Student: The target is a gammaproteobacterial acyl carrier protein: MNYSEEIKAYICKELAPDVSPEILPNDCNLLKTGVIDSLSLVRLVAWLENEYDIPTGDLEIAPADFSSVISINEFINKHSAVMA

The starting antibody Fv, numbered sequentially along its heavy (H:) and light (L:) chains, is: VH: QVQLVQSGGGLVQPGGSLRVSCAASGFTDDVYYMDWVRQAPGKGFEWVGRSDIEANGYTTEYAASVRGRFTISRHTSEDLLYLELNTVKTEDTAVYFCARAQIYIVGGSYKVGAFDIWGQGTMVTVSS VL: DIQMTQSPSSVSASVGDRVIITCRASQGINNKLAWYQQKPGRAPRLLIYDASKLRSGVPSRFSGRGSGTEFTLTINSLQPEDFATYYCQQYDSLPFTFGGGTKVEIK

The two are predicted to dock like this:
Amino acid sequence: MNYSEEIKAYICKELAPDVSPEILPNDCNLLKTGVIDSLSLVRLVAWLENEYDIPTGDLEIAPADFSSVISINEFINKHSAVMA
Amino acid sequence: QVQLVQSGGGLVQPGGSLRVSCAASGFTDDVYYMDWVRQAPGKGFEWVGRSDIEANGYTTEYAASVRGRFTISRHTSEDLLYLELNTVKTEDTAVYFCARAQIYIVGGSYKVGAFDIWGQGTMVTVSS
Amino acid sequence: DIQMTQSPSSVSASVGDRVIITCRASQGINNKLAWYQQKPGRAPRLLIYDASKLRSGVPSRFSGRGSGTEFTLTINSLQPEDFATYYCQQYDSLPFTFGGGTKVEIK
Repeated sequence: MNYSEEIKAYICKELAPDVSPEILPNDCNLLKTGVIDSLSLVRLVAWLENEYDIPTGDLEIAPADFSSVISINEFINKHSAVMA
Repeated sequence: QVQLVQSGGGLVQPGGSLRVSCAASGFTDDVYYMDWVRQAPGKGFEWVGRSDIEANGYTTEYAASVRGRFTISRHTSEDLLYLELNTVKTEDTAVYFCARAQIYIVGGSYKVGAFDIWGQGTMVTVSS
Repeated sequence: DIQMTQSPSSVSASVGDRVIITCRASQGINNKLAWYQQKPGRAPRLLIYDASKLRSGVPSRFSGRGSGTEFTLTINSLQPEDFATYYCQQYDSLPFTFGGGTKVEIK
């Protein structure tokens, strides 16, 4: 599944309101560019747990898992409990 | 690739000063605890100090043996970590390693783990 | 400070041997214990974290066990590249402290 638009919408609405989702590249390094910081990373993880039913308490979630929209999308696909 | 590359070091007289540097590549050090650990020749390890993450204002902690003499700082835009050794003593002679601590996000907070990435080490020799 | 006591200080072993290294903490450390391997002139390498979790890329012949104050590192079927010095370390509270090391030597 491709969740990139949902991910960008959340990031730009809730975490980085000065960034437009139309101009945020999928491969942009979110931490290195400062689009997300150490505080907003915690909020992102909470959002993913709630939105995609991911059991984050059972995972070793590292900052590298969230380096880009691409990485976040891969994380959702790997760990989401969604049943078809 | 993720690595820590150290520079600086060398010979310094007792009472002198020296700076050791540590460059992070392949990761953003803002979200990692960064530590200094030293090993005297032929001996085991002694933790020297820690720089906290960006979220906690990069605050620092030091071992009692170096507190007031050593300073840890960061150049955050360049992913650089520094250790400034001041008022050095012969017992400060060691290989100095920078290290990255594992970090995990659990239950809305950061949990800190073991040292998963180490620099190659920098020799500091304090001798008259 | 939490004192970490490591034994034995050295062991002579042959390739294929099982080696067991013990680390004791002066108080409970909530399984926040790491094992490192160090070869001469090199930086340490993390093998085991949280007492029993194997670091990615570390061979399965390494295992960690223990809880509370007593912990072990086991090397099943020692290989030539395993001759090194091994250190335990607690990261439950500052200052972080290390065991004195165990040198594993060829017999």

Tutor: All structures and binding effects here are computed, and however plausible, none is measured.

Student: What does H:A55S do? In CDR-H2, H:Ala55 lies against target Leu39, and its backbone hydrogen-bonds to target Ser38.

Tutor: It is predicted to be tolerated. Serine keeps both contacts, probably because it is nearly as small. The starting design remains the template for further replacements.

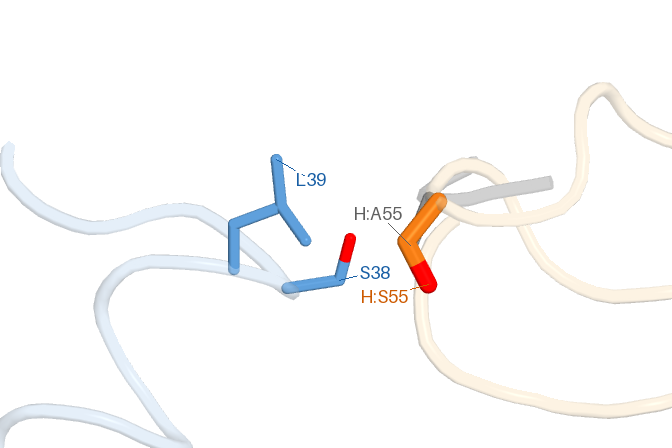
H:A55S beside target Ser38 and Leu39, with the old side chain gray, the new one orange and target residues blue. Throughout, dashed lines are the polar contacts of just the one model drawn; only those that persist from model to model count as bonds in the text.

Student: And H:F27V? H:Phe27, in CDR-H1, only grazes target Lys32.

Tutor: Predicted affinity rises, and this candidate becomes the template. Valine also just grazes Lys32, but its neighbors shift. H:Thr28 makes a backbone hydrogen bond to target Asn29, H:Asp29 takes over its contact with Leu31, and H:Asp30 forms a salt bridge with Lys32. Contacts from H:Tyr32 and H:Glu54 disappear. The smaller side chain may let the loop settle differently.

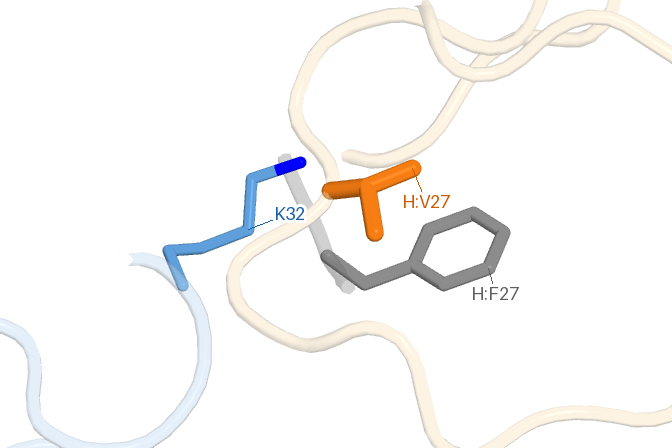
H:F27V near target Lys32.

Student: What about H:T28I, at the threonine whose backbone now bonds to target Asn29?

Tutor: That is expected to be a weaker binder. Isoleucine finds no lasting contact, the H:Asp30 salt bridge goes, and H:Val106 leaves target Gly57 and Glu60. Since the lost hydrogen bond used the backbone, the effect may come through loop shape.

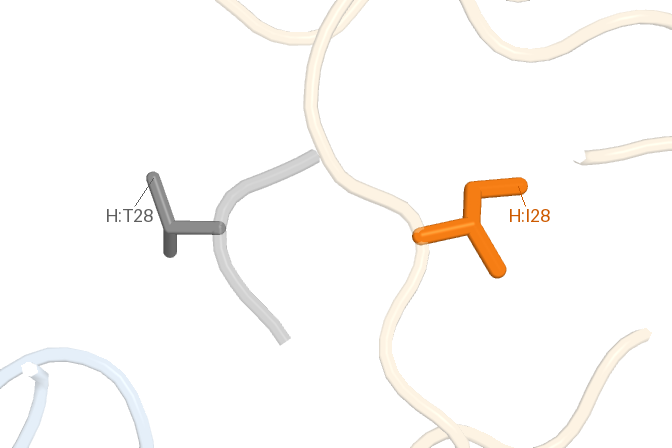
H:T28I, with the old binder overlaid on the new pose and no target residue close enough to draw.

Student: H:Asp29 rests against target Leu31. How does H:D29S fare?

Tutor: It scores below the template. Serine loses Leu31, and the neighboring links to Asn29 and Lys32 vanish, although contacts form elsewhere. Aspartate may help hold CDR-H1 in place.

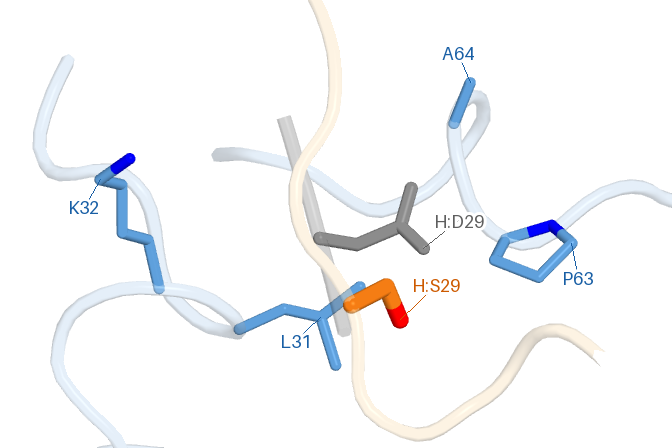
H:D29S with target Leu31, Lys32, Pro63 and Ala64.

Student: What of H:A55G/H:I105Y? The alanine touches target Ser38 and Leu39. H:Ile105, in CDR-H3, nestles against target Leu41 and Val45 and hydrogen-bonds to Ile61, backbone to backbone.

Tutor: The pair is predicted to be severely damaging, and no reliable binding arrangement emerges. Tyrosine may be too bulky for that hydrophobic spot, or glycine may loosen CDR-H2. Their effects cannot be separated.

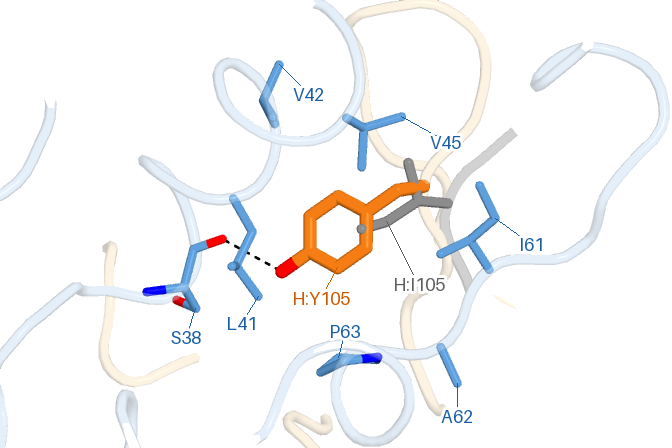
H:I105Y among target Leu41, Val42, Val45 and Ile61.

Student: And H:D30E/H:Y110F? H:Asp30 pairs with target Lys32. H:Tyr110, in CDR-H3, covers target Ser38 and Val42 and hydrogen-bonds to the Ser38 backbone.

Tutor: Predicted affinity falls. Glutamate keeps the charge but not the salt bridge, and framework H:Asp79 loses Lys32 too. Phenylalanine still covers both residues but, lacking a hydroxyl, makes no hydrogen bond. Either replacement could be responsible.

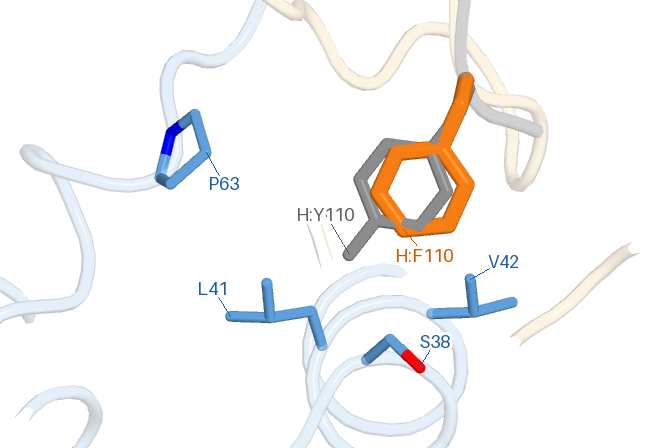
H:Y110F with target Ser38, Leu41, Val42 and Pro63.

Student: What if that tyrosine over Ser38 and Val42 changes alone, as H:Y110T?

Tutor: The candidate is expected to be a much weaker binder, with no dependable placement on the target. Threonine has a hydroxyl, but is presumably too short to reach the helix as the ring does.

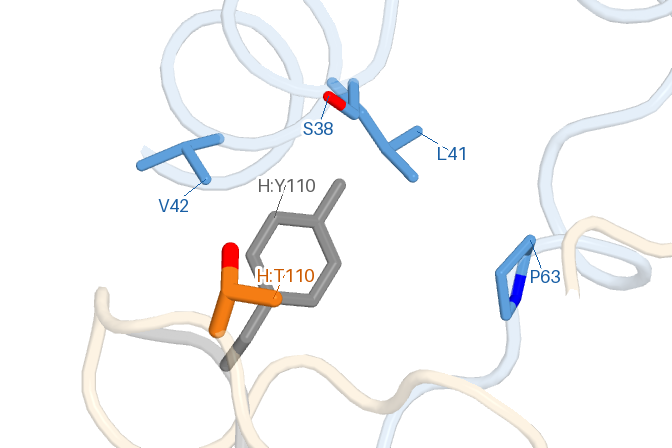
H:Y110T with target Ser38, Leu41, Val42 and Pro63.

Student: How about H:D29S/H:Y110F, changing the aspartate on target Leu31 and that same tyrosine?

Tutor: This scores below the template. Serine again has no stable contact, and phenylalanine retains only Val42. H:D29S is already unfavorable alone, so the value of the tyrosine hydroxyl remains uncertain.

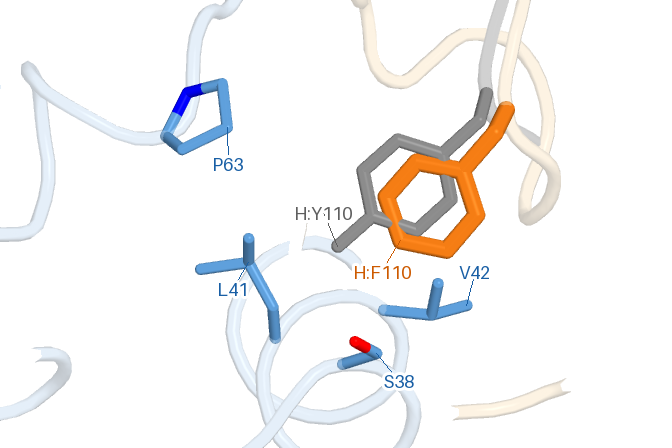
H:Y110F with target Ser38, Leu41, Val42 and Pro63.

Student: What happens with H:V31W/L:S56T? H:Val31, in CDR-H1, touches target Leu31, Ser38 and Pro63, while L:Ser56, in CDR-L2, has no regular partner.

Tutor: The pair is predicted to be advantageous, and both enter the template. Tryptophan lies against Ser38, Leu41 and Pro63, while threonine makes no consistent contact. L:Tyr49 engages target Glu60, though the H:Asp30 salt bridge and the H:Ala55 contacts are lost. A broad ring covering hydrophobic surface is a plausible explanation, but neither replacement appears alone.

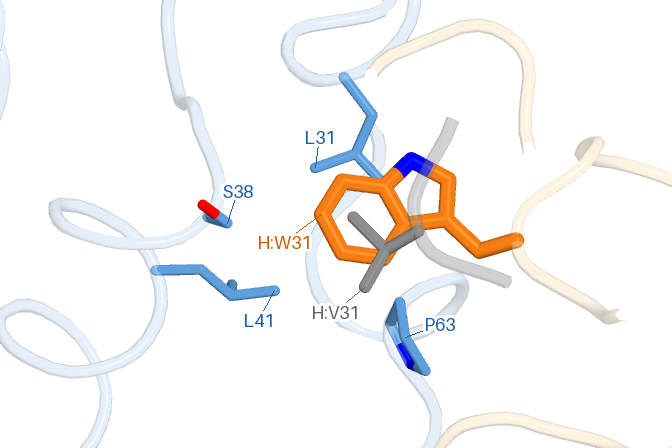
H:V31W with target Leu31, Ser38, Leu41 and Pro63.

Student: H:Tyr110 now touches target Leu41 as well as Ser38 and Val42. What does H:Y110R do?

Tutor: Predicted affinity falls sharply. Arginine has no lasting hold on the target, and a new contact between H:Tyr104 and target Ala62 does not compensate. A flexible, charged side chain probably suits this largely nonpolar patch poorly.

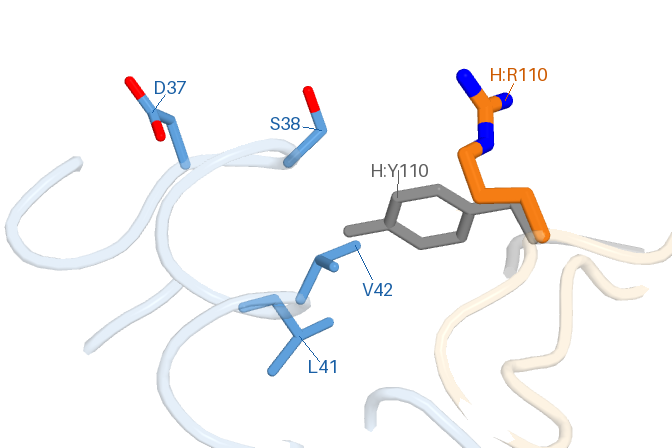
H:Y110R near target Asp37, Ser38, Leu41 and Val42.

Student: And the opposite charge on that patch, H:Y110E?

Tutor: It scores far below the template, and the complex cannot be modelled with confidence. Nearby target Asp37 might repel glutamate, but loss of the ring better explains threonine, arginine and glutamate together.

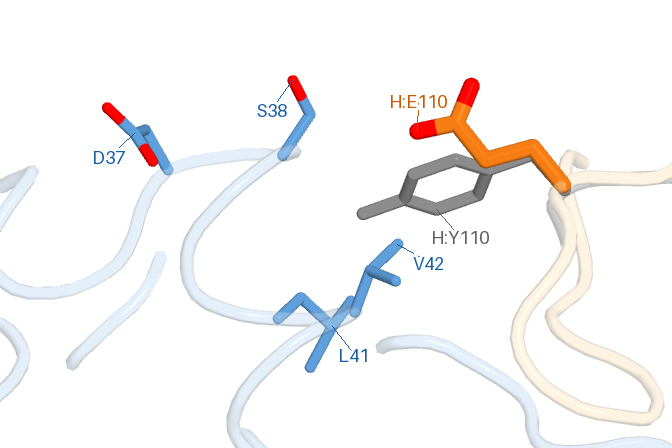
H:Y110E near target Asp37, Ser38, Leu41 and Val42.

Student: In this template, H:Thr28 just brushes target Ala64. What does H:T28I do here?

Tutor: It is predicted to be strongly damaging. Yet isoleucine sits against Ala64, and H:Trp31 gains target Leu31, so the contacts do not explain the result. Threonine is favored over isoleucine in both templates.

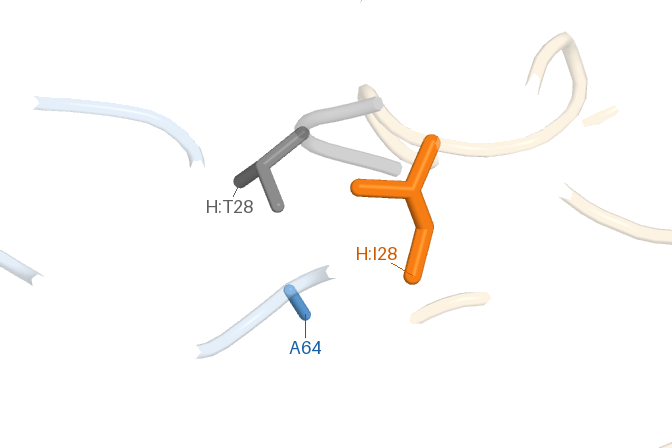
H:T28I near target Ala64, with the old binder overlaid on the new pose.

Student: What about H:Y104F? H:Tyr104, in CDR-H3, leans on target Glu60.

Tutor: Predicted affinity hardly moves, and the template stays. Phenylalanine makes the same contact, suggesting that the hydroxyl adds little here.

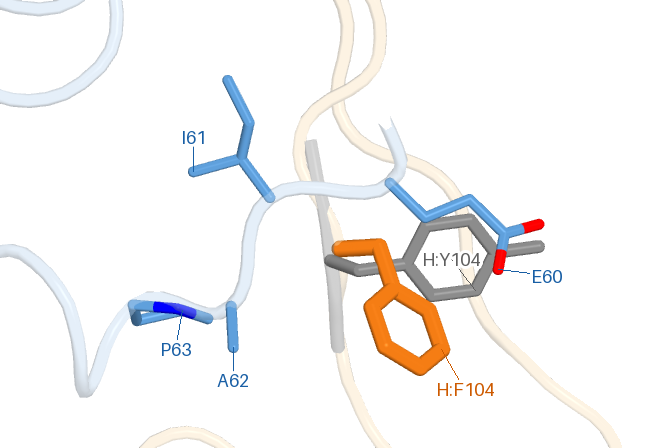
H:Y104F with target Glu60, Ile61, Ala62 and Pro63.

Student: H:Val106, also in CDR-H3, touches target Glu60 too. How does H:V106Q fare?

Tutor: This is expected to be a stronger binder and becomes the template. Glutamine lies along target Leu59 and hydrogen-bonds to its backbone. Its length and amide probably suit this loop, offering a bond that valine's side chain cannot. Meanwhile H:Asp29 reaches target Ala64, H:Trp31 trades Ser38 and Leu41 for Leu31, and H:Gly107 loses a backbone bond to Thr56.

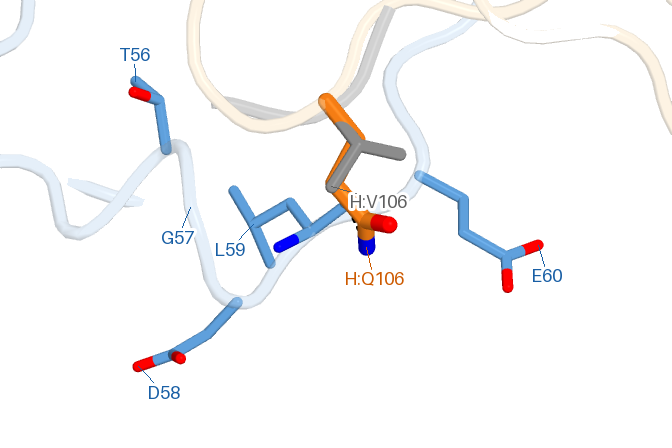
H:V106Q beside target Thr56, Gly57, Asp58, Leu59 and Glu60.

Student: And H:K111R? H:Lys111, in CDR-H3, has no regular contact with the target.

Tutor: It is predicted to be tolerated, with no clear gain, so lysine stays. Arginine keeps the charge and likewise finds no partner, which probably explains the similarity.

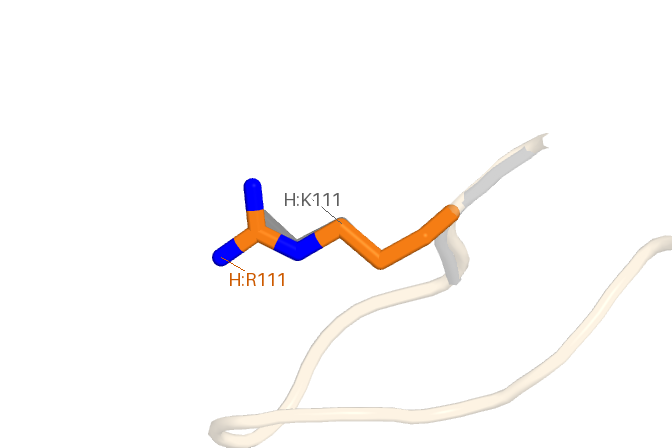
H:K111R, with no target residue close enough to draw.

Student: Which design is best overall?

Tutor: The one carrying H:F27V/H:V31W/H:V106Q/L:S56T. It is expected to be a much stronger binder than the start, with moderate confidence in its modelled interface. Its sequence is: VH: QVQLVQSGGGLVQPGGSLRVSCAASGVTDDWYYMDWVRQAPGKGFEWVGRSDIEANGYTTEYAASVRGRFTISRHTSEDLLYLELNTVKTEDTAVYFCARAQIYIQGGSYKVGAFDIWGQGTMVTVSS VL: DIQMTQSPSSVSASVGDRVIITCRASQGINNKLAWYQQKPGRAPRLLIYDASKLRTGVPSRFSGRGSGTEFTLTINSLQPEDFATYYCQQYDSLPFTFGGGTKVEIK

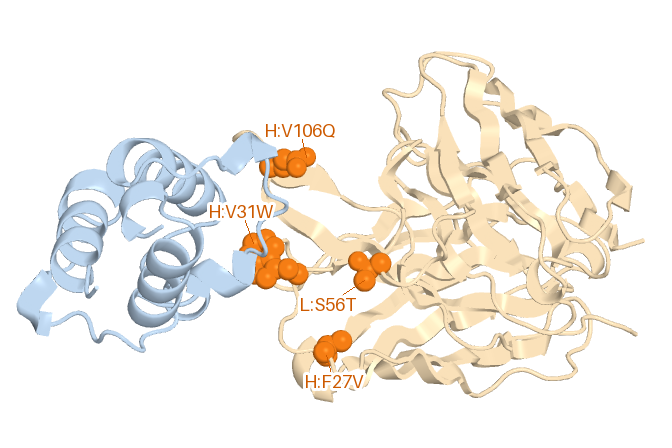
The final complex, with the target pale blue, the binder pale orange and side chains that differ from the start as orange spheres.

Student: What does this target want from a binder?

Tutor: The predictions favor hydrophobic cover for its helical surface: an aromatic ring at H:110 over Ser38 and Val42, H:Ile105 against Leu41, Val45 and Pro63, and probably H:Trp31 on Leu31 and Pro63.

Along the target's loop, they favor polar partners. H:Gln106 and H:Ile105 bond to the backbones of Leu59 and Ile61. Glu60 meets either tyrosine or phenylalanine at H:104, a hydrogen bond from L:Tyr49 and a salt bridge from L:Lys53, although the like charge of L:Asp50 remains close.

In CDR-H1, they prefer valine to phenylalanine at H:27, and argue against isoleucine at H:28 and serine at H:29. They strongly disfavor short or charged side chains at H:110, and tyrosine at H:105 combined with glycine at H:55.